Substitutions in a minibinder against Yersinia cellulose synthase operon protein D

The target is cellulose synthase operon protein D from Yersinia.

Target sequence: MQENNDLSQQLDYYRQHQHQSGWQNVVQVLFLGIQANAENADARAFLHSMGANLAQQQQLPLSHTVGELEDNINRLWANYHWGFVHIDANEQEIRLTHSAWPNTDNAGEQKQWKSAFAAFLAGIYGTWLNQQGGDPEINARWLDNEIEGPLVFRYKRGI

Starting binder sequence: KFSPRLKKFALRQLRILMVLLREDPDPSPEDREFLKVFIKQLADEDDEAAEFYKEFAEEEEKQ

Modelled complex:
């Protein structure tokens, strides 16, 4: 049970250096509890709405470049200790790669927390991109295809 | 529109977060903003949450 604990402790150490005090743990309990008390689609919709509402309250300065937008977002994420984002844009889509996001120490809850946090971030990123000049009918969509890596979102007309 | 069970659970957790915020000797403005956003989301759909939002706003004015 504890024999591979050294590698796990190293990963937890890096995660804890990205974590704020007890507030982050309580937010994780809230998000996981929402998932436990609703059907998956309802929980995702609620968490997405929470993210969108946060983005309405935390509006970003108008950015002239993708790099400027990325810098403004990452300044905010650094204050929250929620990792950082890299934004790639082309004529067909905007892709956001969110790395070093806070994870739970409880292995049995990591998939649920990842899904909850991704739904929340999708609401945030979709709303910010709409505020920066995007189409309000476009949503940021989490691309659930990487279990152990960053969270990847796509903002594209037609989804 | 969210289920009554989810709304009741969420409101209970948000009250706990408010207690923790009060007990924090050096709270970040971001923590307070998070709590306000989450309460507001429920307040538009639930009278109990609306009363809680009023309580929260009145405490901010005293600070």
């Amino acid at each position: 049970m504890q024999e591979n604990n050294d590698l796990s402790q190293q990963l937890d150490y890096y995660r804890q250096h990205q974590h704020q005090s007890g507030w982050q743990n309580v937010v994780q309990v809230l998000f996981l509890g929402i998932q436990a008390n609703a059907e998956n689609a309802d929980a995702r919709a609620f968490l997405h709405s929470m993210g969108a509402n946060l983005a309405q309250q935390q509006q970003l300065p108008l950015s002239h470049t993708v790099g400027e937008l990325e810098d403004n977002i990452n300044r905010l994420w650094a204050n929250y200790h929620w990792g950082f984002v890299h934004i790639d844009a082309n004529e067909q889509e905007i892709r956001l790669t969110h790395s070093a996001w806070p994870n739970t120490d409880n292995a049995g809850e990591q998939k649920q927390w990842k899904s909850a946090f991704a739904a929340f971030l999708a609401g945030i990123y979709g709303t910010w991109l709409n505020q920066q000049g995007g189409d309000p009918e476009i949503n940021a969509r989490w691309l659930d295809n990487e279990i152990e890596g960053p969270l990847v979102f796509r903002y594209k007309r037609g989804i | 529109k969210f289920s009554p069970r989810l709304k009741k659970f969420a409101l209970r957790q948000l009250r706990i977060l408010m207690v923790l915020l009060r007990e924090d000797p050096d709270p970040s403005p971001e923590d307070r903003e998070f709590l306000k956003v989450f309460i507001k989301q429920l307040a538009d759909e639930d009278d109990e949450a609306a009363e809680f939002y009023k309580e929260f706003a009145e405490e901010e004015e005293k600070q």

All structures and effects described here are computed predictions, and none has been checked by experiment.

The first variant combines L6Y and L21M in the binder's first helix with Q41E in its second, and is predicted to impair binding. In the parent, the best design so far, L6 rests against target I34, A38 and F46, while L21 makes no steady contact. Q41 lies against target F46, S49 and M50 and hydrogen bonds to the target backbone. The variant cannot be placed reliably. Tyrosine may crowd the site, or glutamate may bring a charge into largely nonpolar surroundings.

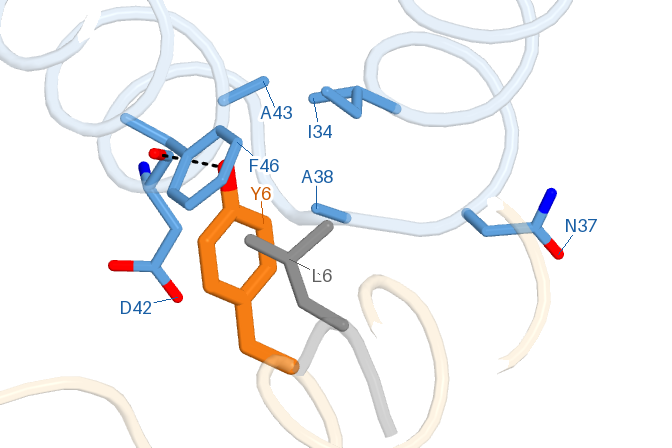
L6Y near target I34, A38 and F46, with the old side chain in gray, the new one in orange and target residues in blue. The close-ups each come from a single predicted structure, whose polar contacts are dashed; some don't hold up in repeat predictions, and the text doesn't count them.

F9H, S28A and E30A together leave predicted binding about the same. In the first helix, H9 keeps the phenylalanine's contacts with target G33 and N37 but loses I34. Loop position 28 has no steady contact either way, and A30 touches target Y80 as the glutamate did. A smaller, more polar ring at 9 seems tolerable in this combination. The parent stays.

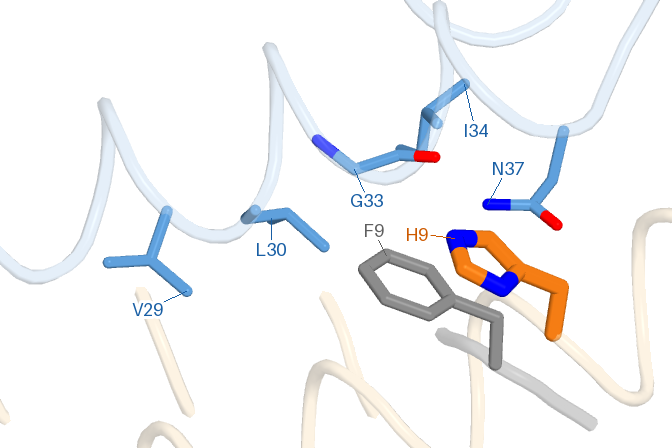
F9H beside target G33, I34 and N37.

Combining F9N, A10E and F34W is predicted to be harmful, and no dependable binding pose emerges. Asparagine removes the ring that covered target G33, I34 and N37, and glutamate puts a charge where A10 grazed target L30 and F46. In the second helix, tryptophan needs more room than F34 occupied against target L54, Y80 and W82. Any of these could be responsible.

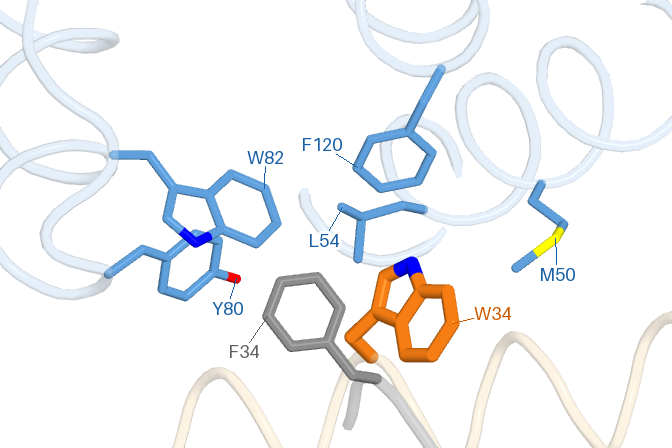
F34W overlaid on the parent's pose, near target L54, Y80 and W82.

A variant with F9W, E33Q and Q41V is predicted to improve binding greatly. W9 keeps target G33, I34 and N37 and also reaches L30. Glycine has no side chain, so G33 plausibly leaves room for a broad ring to lie against the target helix. In the binder's second helix, E33 only brushed target Q57 and Q58, whereas Q33 hydrogen bonds to Q57 and touches Q58 and Y80. V41 gives up the glutamine's hydrogen bonding but still meets target F46, S49 and M50, a patch that should suit a nonpolar side chain. The credit cannot be divided from this variant alone. All three substitutions enter the new parent.

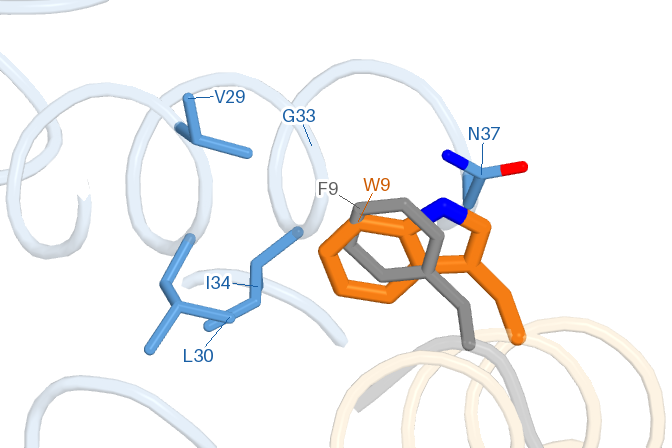
F9W beside target L30, G33, I34 and N37.

L21G, L35W and V41I are predicted to impair binding severely. The parent's L21 and L35, one from each helix, both touch target W23. G21 loses that contact, W35 lies against target V26 and L30 instead, and binder L20 also comes away from W23. I41 has the same partners as valine. Poorer coverage of W23 is a likely cost, and glycine may also destabilize the helix.

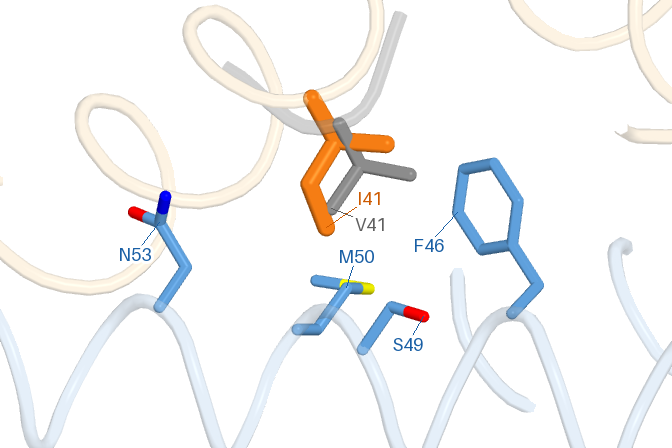
V41I against target F46, S49 and M50.

Another large predicted loss comes with L20S, F34I and L42E, which yield no trustworthy pose. In the parent, L20 touches target W23, L42 touches target F46, and F34 sits in a hydrophobic pocket lined by target V27, L30, F31, M50, W82 and F120. Serine and glutamate are poor partners for aromatic faces, and isoleucine lacks the ring's reach, so each may contribute.

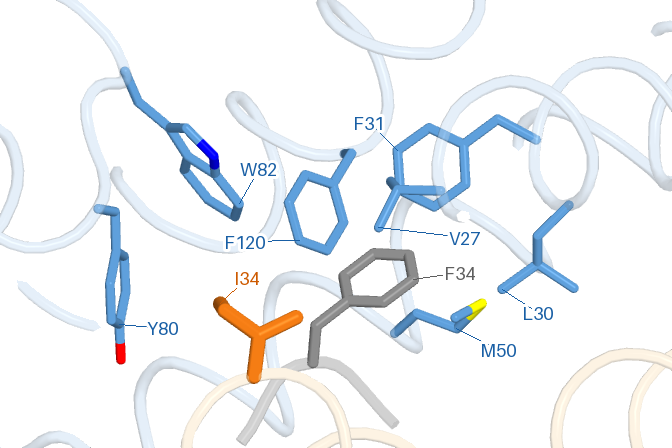
F34I among target V27, L30, F31, M50, W82 and F120.

The combination of F2W, S3R and L17W is predicted to be very harmful, and the binder shifts on the target. In the N-terminal loop, W2 keeps target F46 and trades A45 for a hydrogen bond to D42, while R3 loses the serine's hydrogen bonds to D42 and touches F46. In the first helix, L17 covered target W23, V26 and L30, but W17 meets only G22 and V26. Binder L20 and L21 lose W23 too. The added bulk may force a poorer fit.

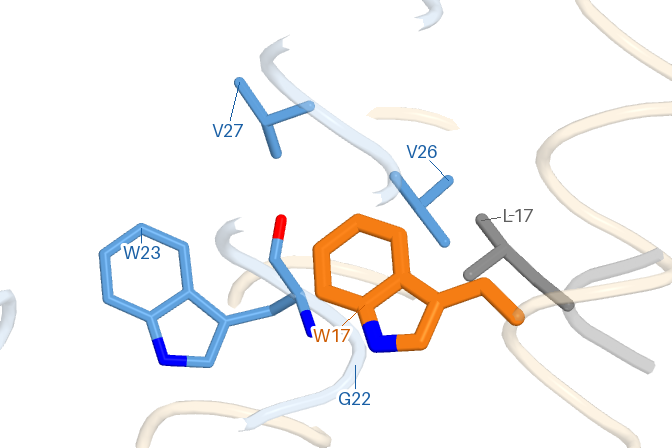
L17W near target G22, W23 and V26, with the parent overlaid on the variant's pose.

On its own, W9L is predicted to impair binding sharply. Leucine retains target I34 and N37 but no longer covers L30 or G33. This isolates the value of W9 in the parent and suggests that being hydrophobic is not enough. Since histidine was tolerated in an earlier combination and kept G33, a flat ring seems to be what this surface favors.

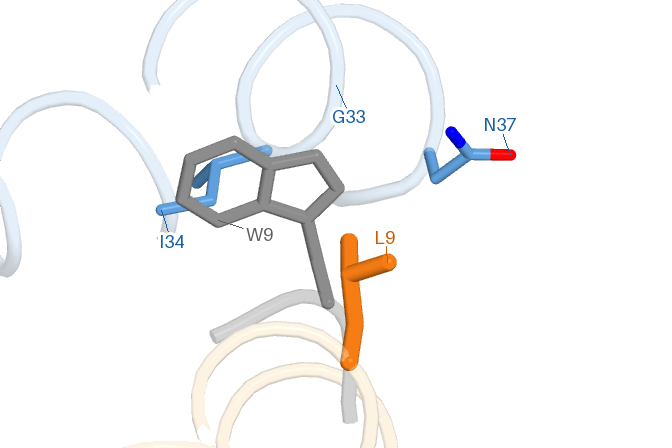
W9L beside target G33, I34 and N37, with the parent overlaid on the variant's pose.

K40R, in the second helix, is predicted to be harmless but brings no gain. Arginine lies against target N53 just as lysine did, and either long, positively charged side chain appears to serve. The parent keeps K40.

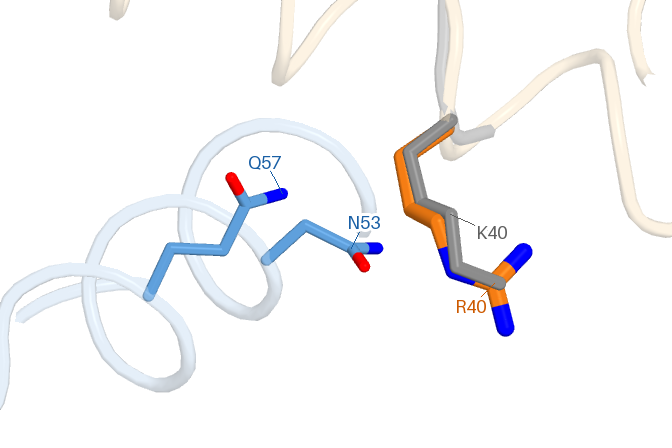
K40R near target N53 and Q57, with the parent overlaid on the variant's pose.

Predicted binding falls with L35G alone. The leucine's contact with target W23 disappears, and new hydrogen bonds from binder Q33 to target Q58 and Y80 do not make up for the change. The cost could come from uncovering W23, from putting flexible glycine in a helix, or both.

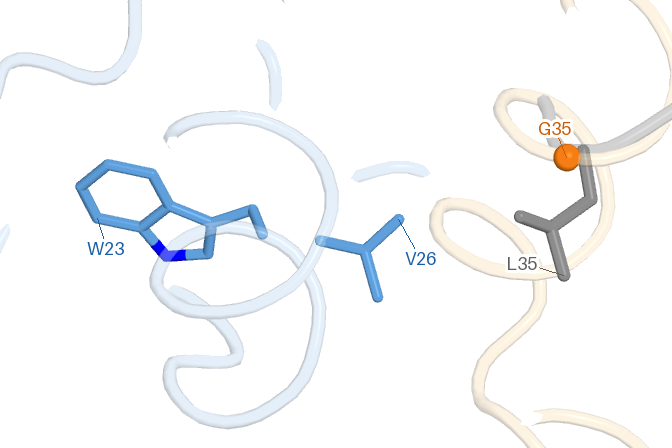
L35G near target W23 and V26.

The single substitution F34N is predicted to be severely harmful. Phenylalanine filled the pocket around target F31, M50, W82 and F120, and with asparagine the binder has no convincing placement. A short polar amide would leave space empty and find few hydrogen-bond partners there, which points to F34 as an anchor.

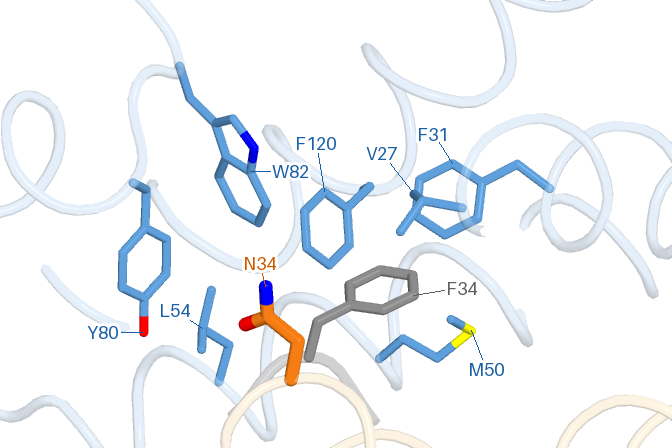
F34N among target V27, F31, M50, W82 and F120.

D24S, L35R and L42F together are also predicted to impair binding greatly, leaving the pose uncertain. The loop residue D24 only skimmed target W23. Arginine replaces a leucine against that same ring with a charged side chain, and phenylalanine adds bulk where L42 met target F46. The two helix substitutions look the likelier causes, though neither is isolated.

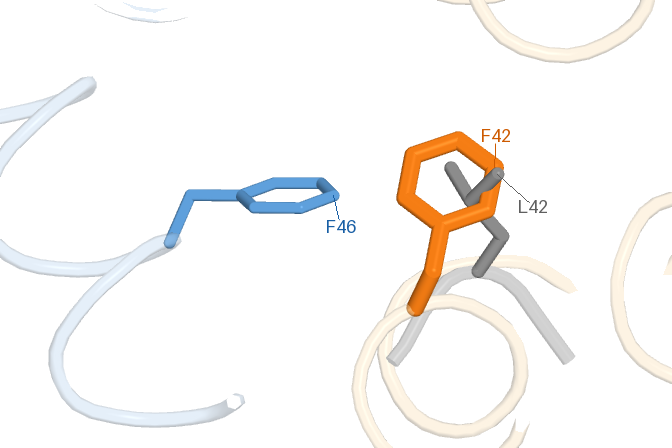
L42F overlaid on the parent's pose, next to target F46.

L6Q by itself brings a steep drop in predicted binding. Leucine nestled among target I34, A38 and F46, whereas the glutamine variant settles into no reliable pose. Burying an amide among these nonpolar groups is probably costly. Together with the earlier variant containing L6Y, this suggests a preference for a medium-sized, nonpolar side chain.

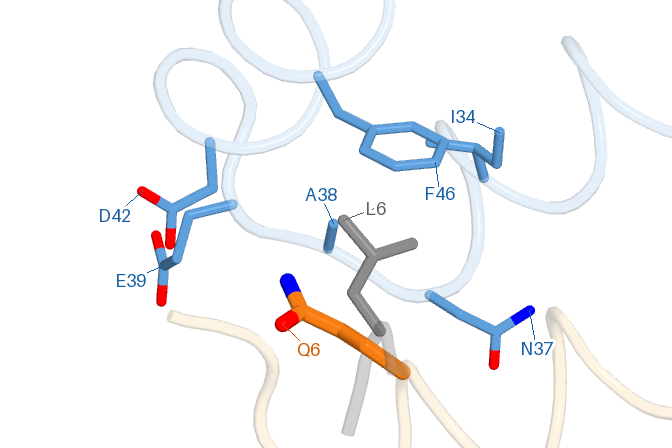
L6Q near target I34, A38 and F46.

K1M makes no appreciable difference to predicted binding. The terminal lysine hardly reached target D42, and methionine has no lasting contact, so this position seems to contribute little. The parent is unchanged.

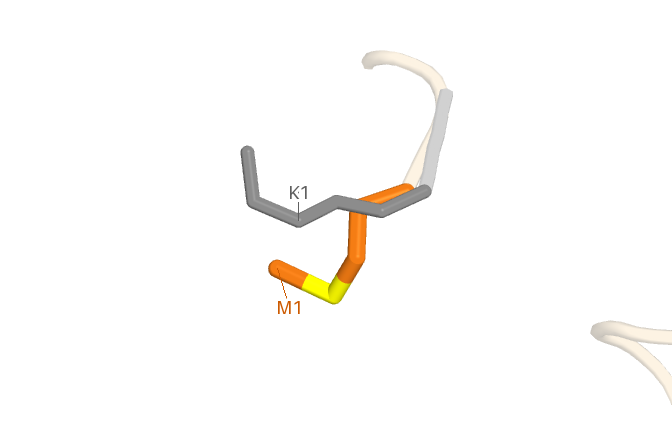
K1M, with no target residue close enough to be drawn.

A variant carrying R5N, A10R and F34Y is predicted to be very harmful, and its position on the target is unresolved. In the first helix, asparagine shortens the side chain that lay against target N37, and arginine adds bulk and charge where A10 skirted target F46. Tyrosine keeps the ring at 34 but would push a hydroxyl into the hydrophobic pocket. That is a plausible cause, though the other substitutions may share the blame.

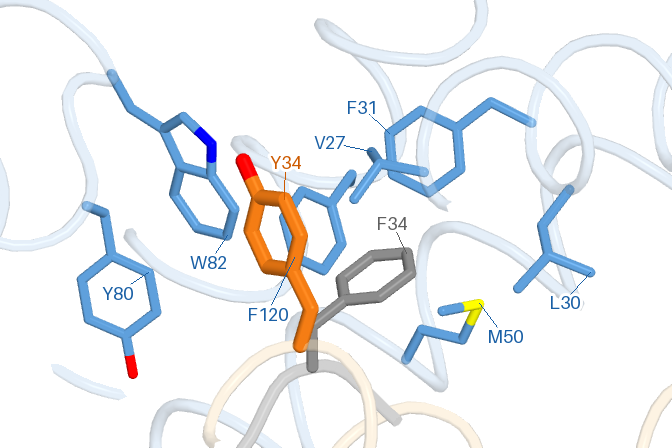
F34Y overlaid on the parent's pose, among target F31, M50, W82 and F120.

V37A, in the second helix, is predicted to be helpful. Valine touched target M50, N53 and L54. Alanine lets go of M50 but keeps the other two, and its backbone hydrogen bonds to N53. Binder F34 also gains target W23, while S3 loses its hydrogen bonds to target D42. The smaller side chain may let the helix sit closer, and alanine generally favors helices more than valine does. This variant becomes the parent.

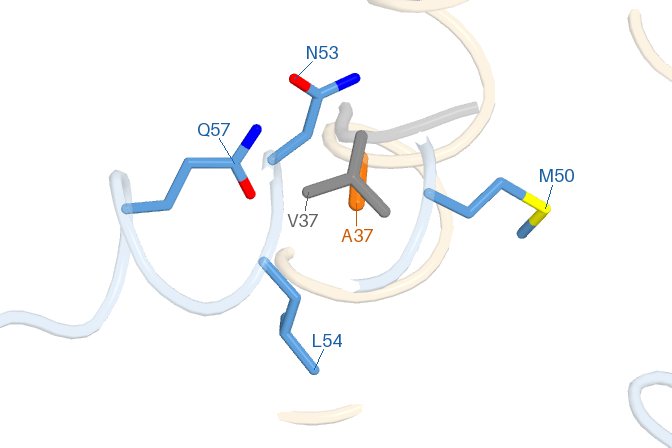
V37A beside target M50, N53 and L54.

L42V is predicted to impair binding. Leucine rested on target F46, which the shorter valine scarcely reaches, and binder F34 loses target W23 and L30. Trimming a side chain here seems to remove useful packing, so L42 is retained.

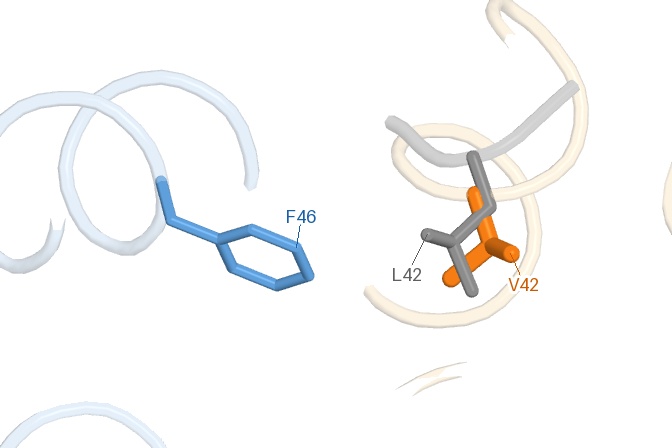
L42V next to target F46.

The best design overall carries F9W, E33Q, V37A and Q41V. It has a confidently modelled interface and is predicted to bind far better than the starting design.

Final binder sequence: KFSPRLKKWALRQLRILMVLLREDPDPSPEDRQFLKAFIKVLADEDDEAAEFYKEFAEEEEKQ

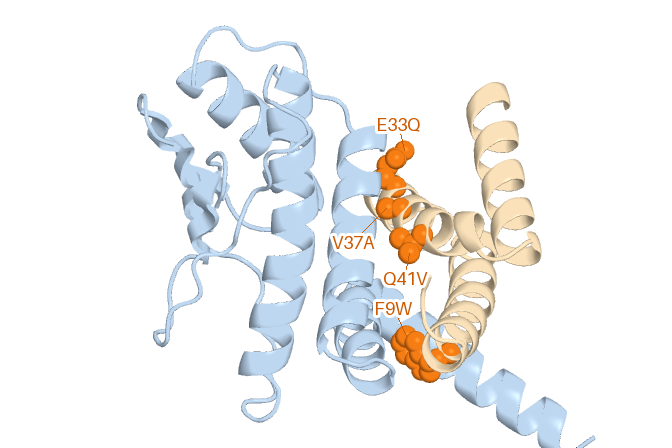
The final complex, with the target in pale blue, the binder in pale orange and side chains that differ from the start as orange spheres.

For this target, the predictions favor a mostly nonpolar interface with closely matched side-chain shapes. The clearest needs are phenylalanine at binder position 34, in the pocket around target F31, M50, W82 and F120; a broad ring, preferably tryptophan, at 9 over target L30 and G33; and leucine at 6 against target I34, A38 and F46. Leucines at 35 and 42 cover target W23 and F46, and alanine beats valine at 37 beside target N53 and L54. Valine at 41, glutamine at 33 and leucines at 17 and 21 belong to the best design, although their individual contributions are not established. Positions 1 and 40 tolerate the changes tried.

The predictions argue against polar side chains at 6 and 34, leucine in place of the ring at 9, glycine at 35 and a shorter side chain at 42. Extra bulk at 6, 17, 34, 35 or 42 also calls for caution, though it appears only in combinations, all of which fare worse than their parent.